The binder covers a stretch of CcmA, a bacterial cell shape protein, where an exposed strand edge runs beside a patch of hydrophobic side chains, with the lysine-rich N-terminal segment nearby. All structures and binding effects here are computed estimates, untested by experiment.

Target: MEVRVKKAKKGIQTFLGPDTTLEGKLAFEGTVRLDGHFTGTIESKDGLMIVGEKAVVRADILVHTATVHGEVSGNIRATHCIELHPPARVNGDLNAPVVVIDAGVVFHGNCTMKPDNEPAGKTINLAEWQN

Starting binder: GRIRLEVYLKLPNGKKITMIVTLKDYDDDTVSATATVTIDDDGKTKEVTKEIKMKKDKDKNPLEMAIEAAIIAADLVLNQN

Here is the predicted structure of the unmutated complex.
């Protein structure tokens, strides 16, 4: 399988490598690790998103738990926990009941540690989350 | 786990590709991928949907498997007359 895919998709495979930006929408269940460049939206009601050390993500993220080792620009909302670990660089807002930021992480933005259904003046859905 | 990936690409020749892949477990060793690829060439579209069973690889991220399924389907659409 692997060999046939490489032979048939040489040009498109190059666009999807670690140095290529994938634009779109990602929805998942379970655990997904992102190691490349991604722009768009990422969502999972009960899932774990792992942003790898080499990943560059420009996205709004709505997940159960997010663990970030790479670069994220955008808003991260997690229903359970957000963990930032070096060498992560995050620019945007964080919203989760628990937020962990390890020493050595670069973070710029607002951090709100409230339950997902908290009526802090906003109803959260992916289409309206940017505000 | 289930993955749904929607990807937008613009090729150097100006064609636009939308790939929608749903990846889900089929059994302990296999995942099932349904890939729909739409190619828009100056307002003319071609679309292919393929169902592909792929062997799980412990060294390969499920997202990478979804992307591979999309590439297989895209090749079929690009090579149609």

The starting miniprotein pairs its first strand with the target's edge, making backbone hydrogen bonds to Glu23, Lys25, Ala27 and Glu29. Its helix covers the target's Ile12, Leu16, Leu22, Leu26, Val32 and Leu34. Each mutant is built on the best design so far, the incumbent, and compared with it. Edited residues always belong to the binder, and the residues they touch belong to the target.

We begin with Ile71 to Glu, at a helix position that rests on Ile12 and Leu16. The predicted consequence is better binding, and this mutant becomes the incumbent. Glu71 keeps only Leu16, but the binder's Leu9 picks up Ile12, its Met19 reaches Leu16, and its Asn61 hydrogen bonds to Asp35. The gain may come from this resettling.

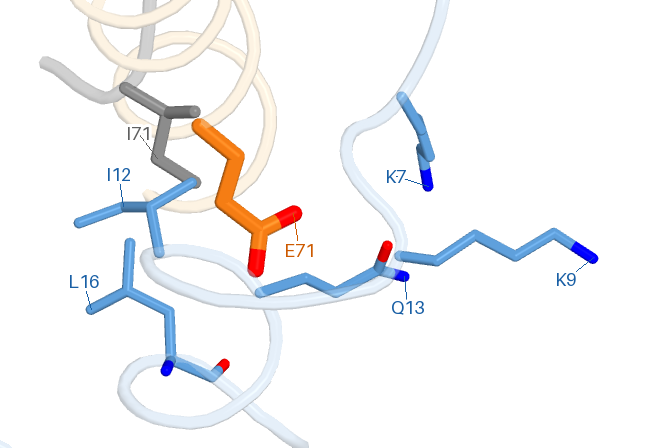
Ile71 to Glu near the target's Lys9, Ile12 and Leu16, with the old side chain gray, the new one orange and target residues blue. Throughout, dashed lines are the polar contacts of just the one model drawn; the text follows the consensus of the predictions, so the two can differ.

Next come Leu5 to Thr, in the first strand against Leu26, and Ala74 to Trp, in the helix against Ile12. Were the binder to take on both, the expected result would be a large loss of binding. The mutant cannot be placed reliably on the target. Threonine may cover Leu26 poorly, or tryptophan may crowd the helix.

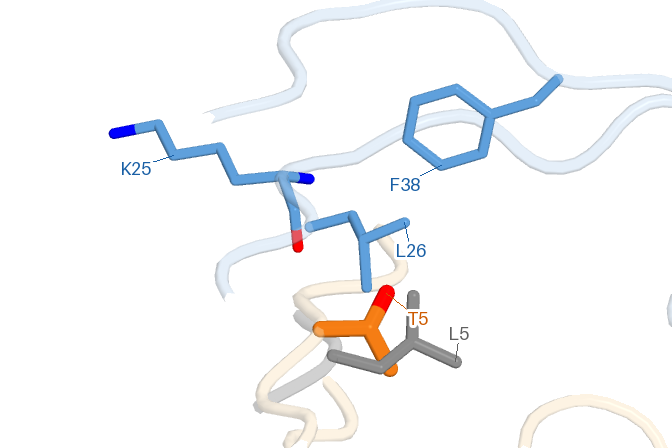
Leu5 to Thr, overlaid on the earlier pose, with the target's Lys25, Leu26 and Phe38.

Another mutant combines Ile20 to Val in the second strand, Ile52 to Phe and Lys53 to His in the fourth, and Ala74 to Leu. Only Ala74 has a steady partner, Ile12. The set likely favors complex formation, and all four edits carry forward. The pose shifts, several Ile12 contacts vanish, and none of the new side chains touches the target consistently, so the contacts leave the gain unexplained.

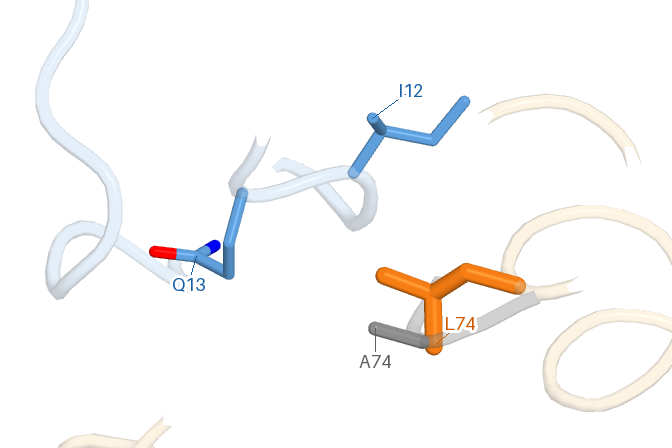
Ala74 to Leu beside the target's Ile12 and Gln13.

Arg4 to Thr changes a residue whose backbone pairs with Ala27, while Lys50 to Glu changes a fourth-strand residue with no regular partner. With these, the binder likely ranks above the incumbent, and it takes over. Thr4, a good strand former, keeps the pairing. The binder's Phe52 now meets Lys6, and its His53 touches Val3 and bonds to the target's Arg4 backbone. Shedding positive charge may help the binder approach this basic segment.

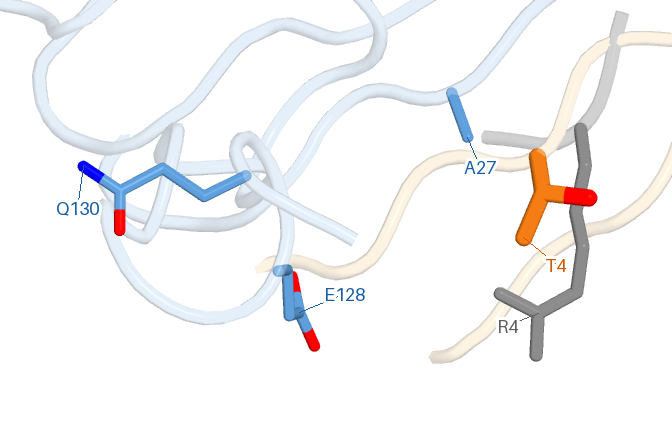
Arg4 to Thr with the target's Ala27, Glu128 and Gln130.

Now take Leu9 to Trp, Leu63 to Lys, Glu64 to Asp and Asp75 to His. Leu9 contacts Phe15 and Leu16; in the helix, Leu63 nestles among Leu26, Val32 and Leu34, Glu64 sits near the similarly charged Asp35, and Asp75 touches Ile12. Judged against the incumbent, the predicted hold is far looser, with no dependable bound structure. Burying lysine in a hydrophobic cluster is an obvious suspect, though any of the edits could contribute.

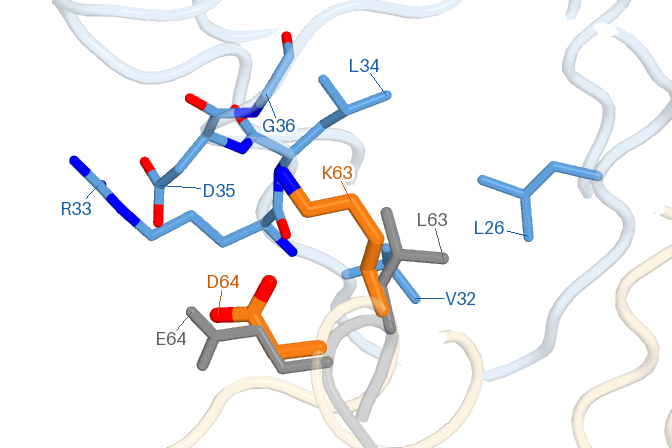
Leu63 to Lys and Glu64 to Asp, overlaid on the earlier pose, with the target's Leu26, Val32, Leu34 and Asp35.

Gly1 to Asn and Ala70 to Trp alter a terminal residue grazing Glu29 and a helix residue grazing Leu16. Honestly, this mutant looks like a big step backward in the predictions. No convincing complex emerges, perhaps because the space around alanine cannot hold an indole ring.

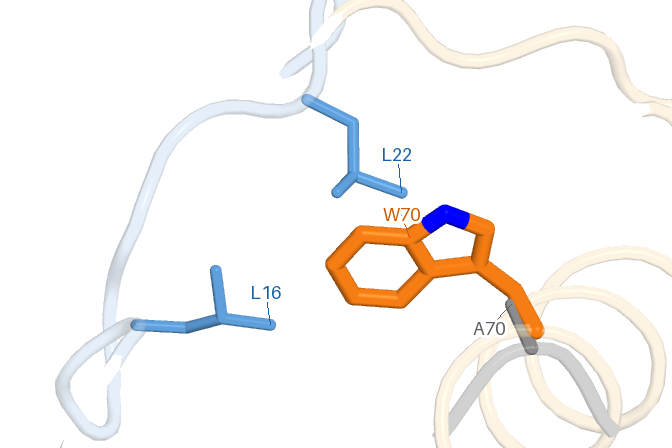
Ala70 to Trp near the target's Leu16 and Leu22.

Phe52 to Tyr adds a hydroxyl to the ring lying against Lys6. The computed effect is impaired binding. Tyr52 loses that contact, and the neighboring His53 gives up Val5 and its bond to the target's Arg4. The hydroxyl seems to unsettle the fit against the N-terminal segment.

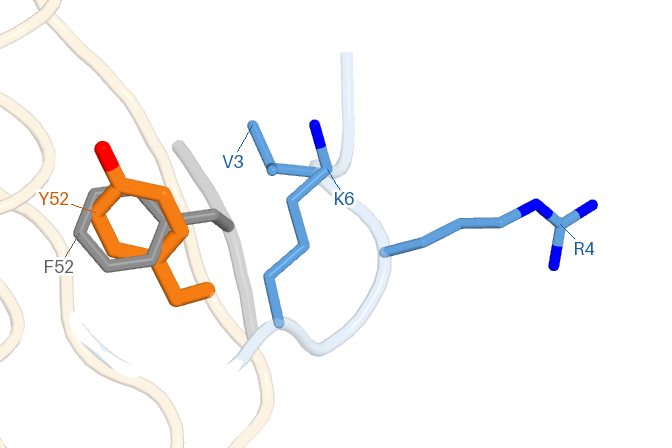
Phe52 to Tyr with the target's Val3, Arg4 and Lys6.

Ile3 to Gln and Leu9 to Tyr both fall in the first strand, where Ile3 covers Leu26 and Phe28, and Leu9 covers Phe15 and Leu16. Adopting them would be expected to cost a great deal of binding. The modeled placement becomes uncertain. Both put polar groups against greasy surfaces, which plausibly explains it.

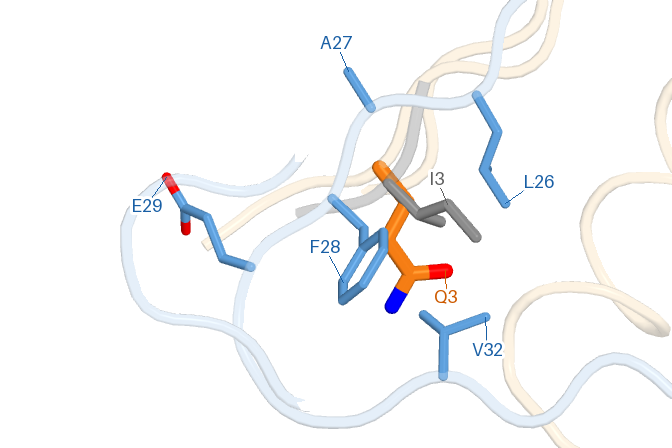
Ile3 to Gln, overlaid on the earlier pose, with the target's Leu26, Phe28 and Val32.

Arg2 to Tyr and Thr4 to Leu arrive with Met19 to Ile and Phe52 to Glu. The first two positions pair with Glu29 and Ala27, while Met19 touches Leu16 and Phe52 touches Lys6. Together they likely disfavor complex formation. The pairing survives and Tyr2 leans on Glu29, but Ile19 and Glu52 lose their partners, and the binder's Ile3 slips from Leu26 and Phe28 to Val32. The lost packing probably outweighs the new.

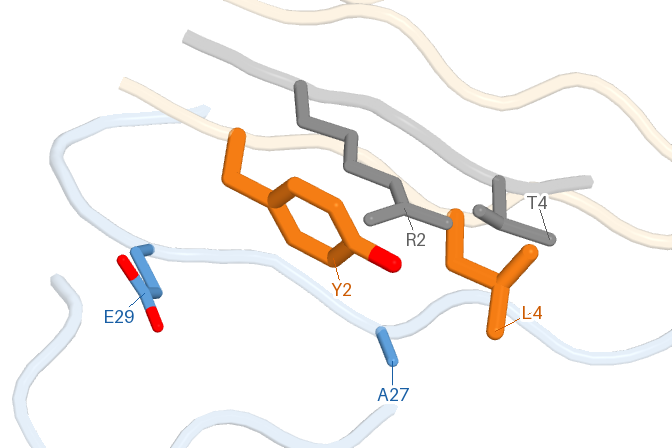
Arg2 to Tyr and Thr4 to Leu beside the target's Ala27 and Glu29.

Consider Tyr8 to Phe with Glu68 to Ile. Tyr8 pairs with Glu23 and lies over it and Gly24; Glu68, in the helix, touches Ala8 and hydrogen bonds to its backbone. This binder likely ranks far below the incumbent. Phe8 keeps tyrosine's contacts, but Ile68 lets go of Ala8, and the binder's Phe52 and His53 lose contacts with the N-terminal segment. That points toward position 68 without isolating it.

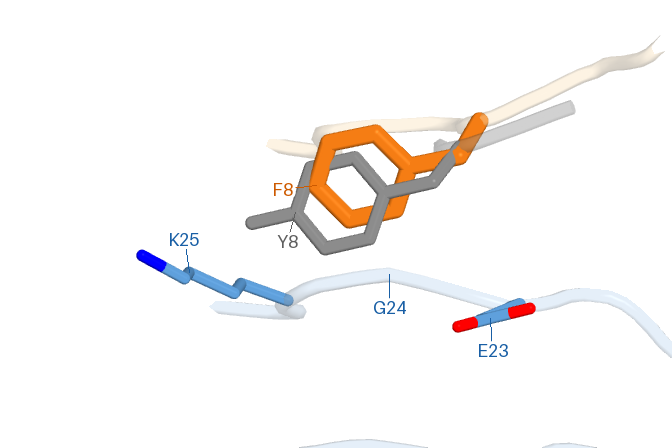
Tyr8 to Phe over the target's Glu23, Gly24 and Lys25.

The next mutant carries Val7 to Tyr, Glu64 to Phe, Glu71 to Thr and Leu78 to Met. Val7 brushes Leu16 and Leu22 through Gly24, Glu64 is near Asp35, Glu71 rests on Leu16, and Leu78 has no lasting contact. Its modeled grip is much looser than the incumbent's. Tyr7 reaches Leu22, Thr71 keeps Leu16, Met78 skims Ile12 and Phe64 finds no partner. However, the binder's Ile3 leaves Leu26 and Phe28, and its Glu68 loses the Ala8 bond, suggesting that the added bulk displaces useful contacts.

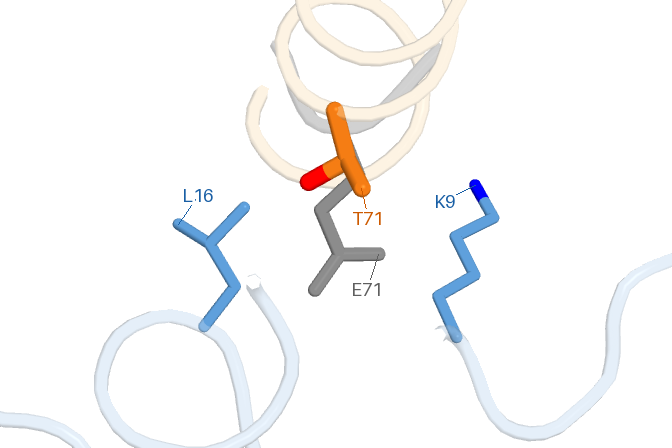
Glu71 to Thr, with the old binder overlaid on the new pose, near the target's Lys9 and Leu16.

Leu5 to Tyr comes with Glu64 to Gly, Glu68 to Asp and Leu78 to Glu. Leu5 sits on Leu26, Glu64 near Asp35 and Glu68 on Ala8, while Leu78 has no settled partner. Frankly, the prediction looks like a major setback, with no trustworthy pose. Tyrosine may overfill its site, glycine may weaken the helix, and aspartate may fall short of Ala8.

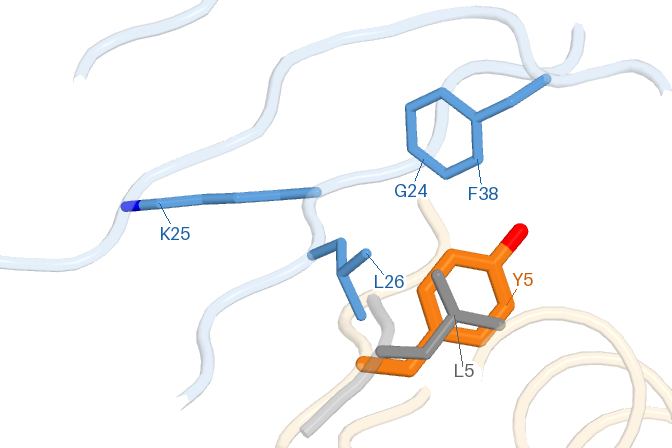
Leu5 to Tyr near the target's Gly24, Leu26 and Phe38.

Lys55 to Phe changes a fourth-strand residue that only skims Val5. What follows for predicted binding is no net effect, so the incumbent stays. Phe55 does settle on Val5, and the binder's Tyr26 reaches Val3, but extra packing here apparently buys little.

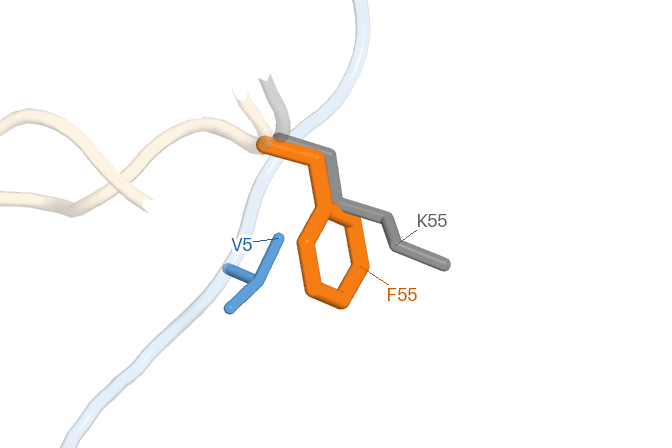
Lys55 to Phe beside the target's Val5.

Leu11 to Ile, at the first strand's contact with Phe15, is paired with Glu68 to Val, at the bond to Ala8. Were the binder to accept these, binding would be expected to weaken. Ile11 keeps Phe15, but Val68 loses Ala8, and the binder's Phe52 and His53 shed the same contacts as they did with Ile68. Glutamate's hydrogen bond may help position the whole N-terminal segment.

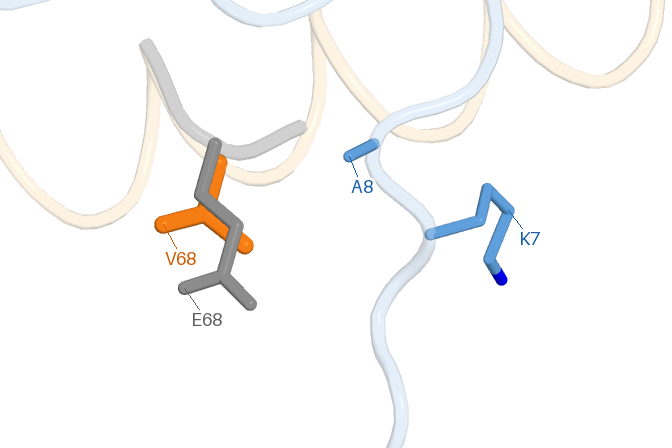
Glu68 to Val beside the target's Lys7 and Ala8.

Tyr8 to Pro alters the residue that pairs with Glu23 and covers Gly24. It likely disfavors complex formation strongly, and the binder has no well-defined position. Proline lacks a backbone NH and fits strands poorly, so it probably disrupts the pairing while also removing the aromatic ring.

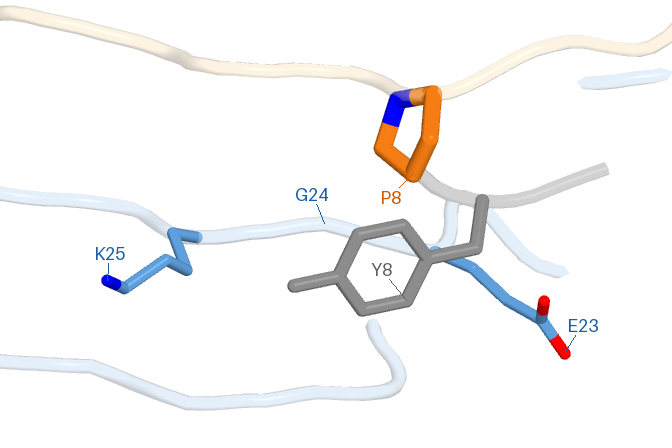
Tyr8 to Pro at the target's Glu23, Gly24 and Lys25.

Leu11 to Ile, against Phe15, appears again, now with Asp75 to Asn, against Ile12. The binder likely ranks far below the incumbent, and its docking is uncertain. Since Ile11 kept its contact earlier, suspicion falls on removing a negative charge near the target's lysines, though neither edit is tested alone.

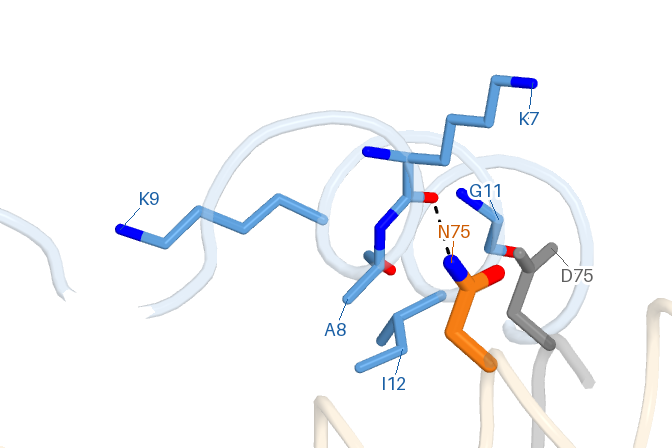
Asp75 to Asn near the target's Lys7, Lys9 and Ile12.

Tyr8 to Asn revisits the position lying over Glu23 and Gly24. Compared with the incumbent, the computed hold is far looser. Asn8 preserves the backbone pairing and adds a hydrogen bond to Glu23, yet no longer packs on either residue. As with proline, the ring is gone, which suggests that its flat cover matters beyond the pairing itself.

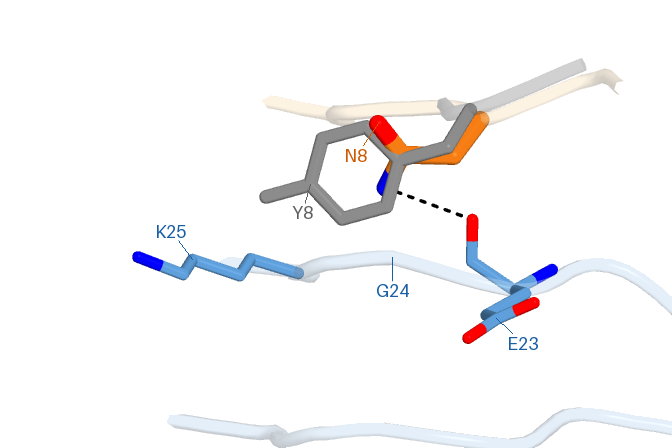
Tyr8 to Asn at the target's Glu23, Gly24 and Lys25.

Arg2 to Lys changes the residue paired with Glu29, and Leu76 to Asp changes a helix residue with no consistent partner. Honestly, this looks like a predicted improvement, and both edits are kept. Lys2 retains the pairing and adds packing and another hydrogen bond with Glu29. Asp76 forms a salt bridge with Lys6, as does the binder's Glu50. Either region could supply the gain.

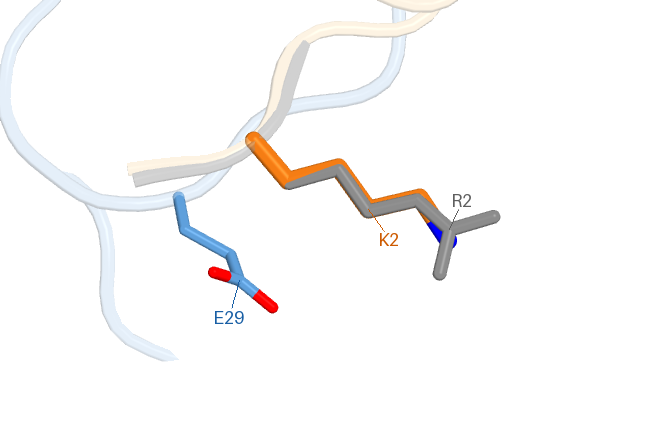
Arg2 to Lys beside the target's Glu29.

That mutant is the overall best, with a confidently modeled interface and far better predicted binding than the start. It carries Lys2, Thr4, Val20, Glu50, Phe52, His53, Glu71, Leu74 and Asp76.

Final binder: GKITLEVYLKLPNGKKITMVVTLKDYDDDTVSATATVTIDDDGKTKEVTEEFHMKKDKDKNPLEMAIEAAEIALDDVLNQN

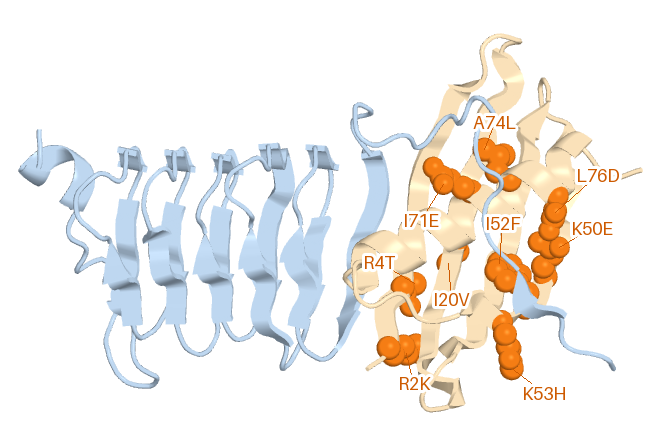
The final complex, with the target pale blue, the binder pale orange and side chains that differ from the start as orange spheres.

The predictions favor a binder that extends the target's sheet, pairing binder positions 2, 4, 6 and 8 with Glu29, Ala27, Lys25 and Glu23, and keeping an aromatic ring at 8. They favor moderately sized hydrophobic residues beside that seam: the binder's Ile3, Leu5 and Leu63 around the target's Leu26, and its Leu9, Leu11 and Met19 over Phe15 and Leu16.

For the target's N-terminal segment, they favor the binder's Phe52 and His53 alongside it, acids at 50 and 76 to meet Lys6, and Glu68 to bond with Ala8. Glutamate also beats isoleucine at binder position 71. The clearest things to avoid are proline or asparagine at 8 and tyrosine at 52. With less certainty, because those edits came in groups, the predictions also discourage polar residues in the hydrophobic cluster, large rings at 5, 7, 9, 70 or 74, and replacing Glu68 or Asp75.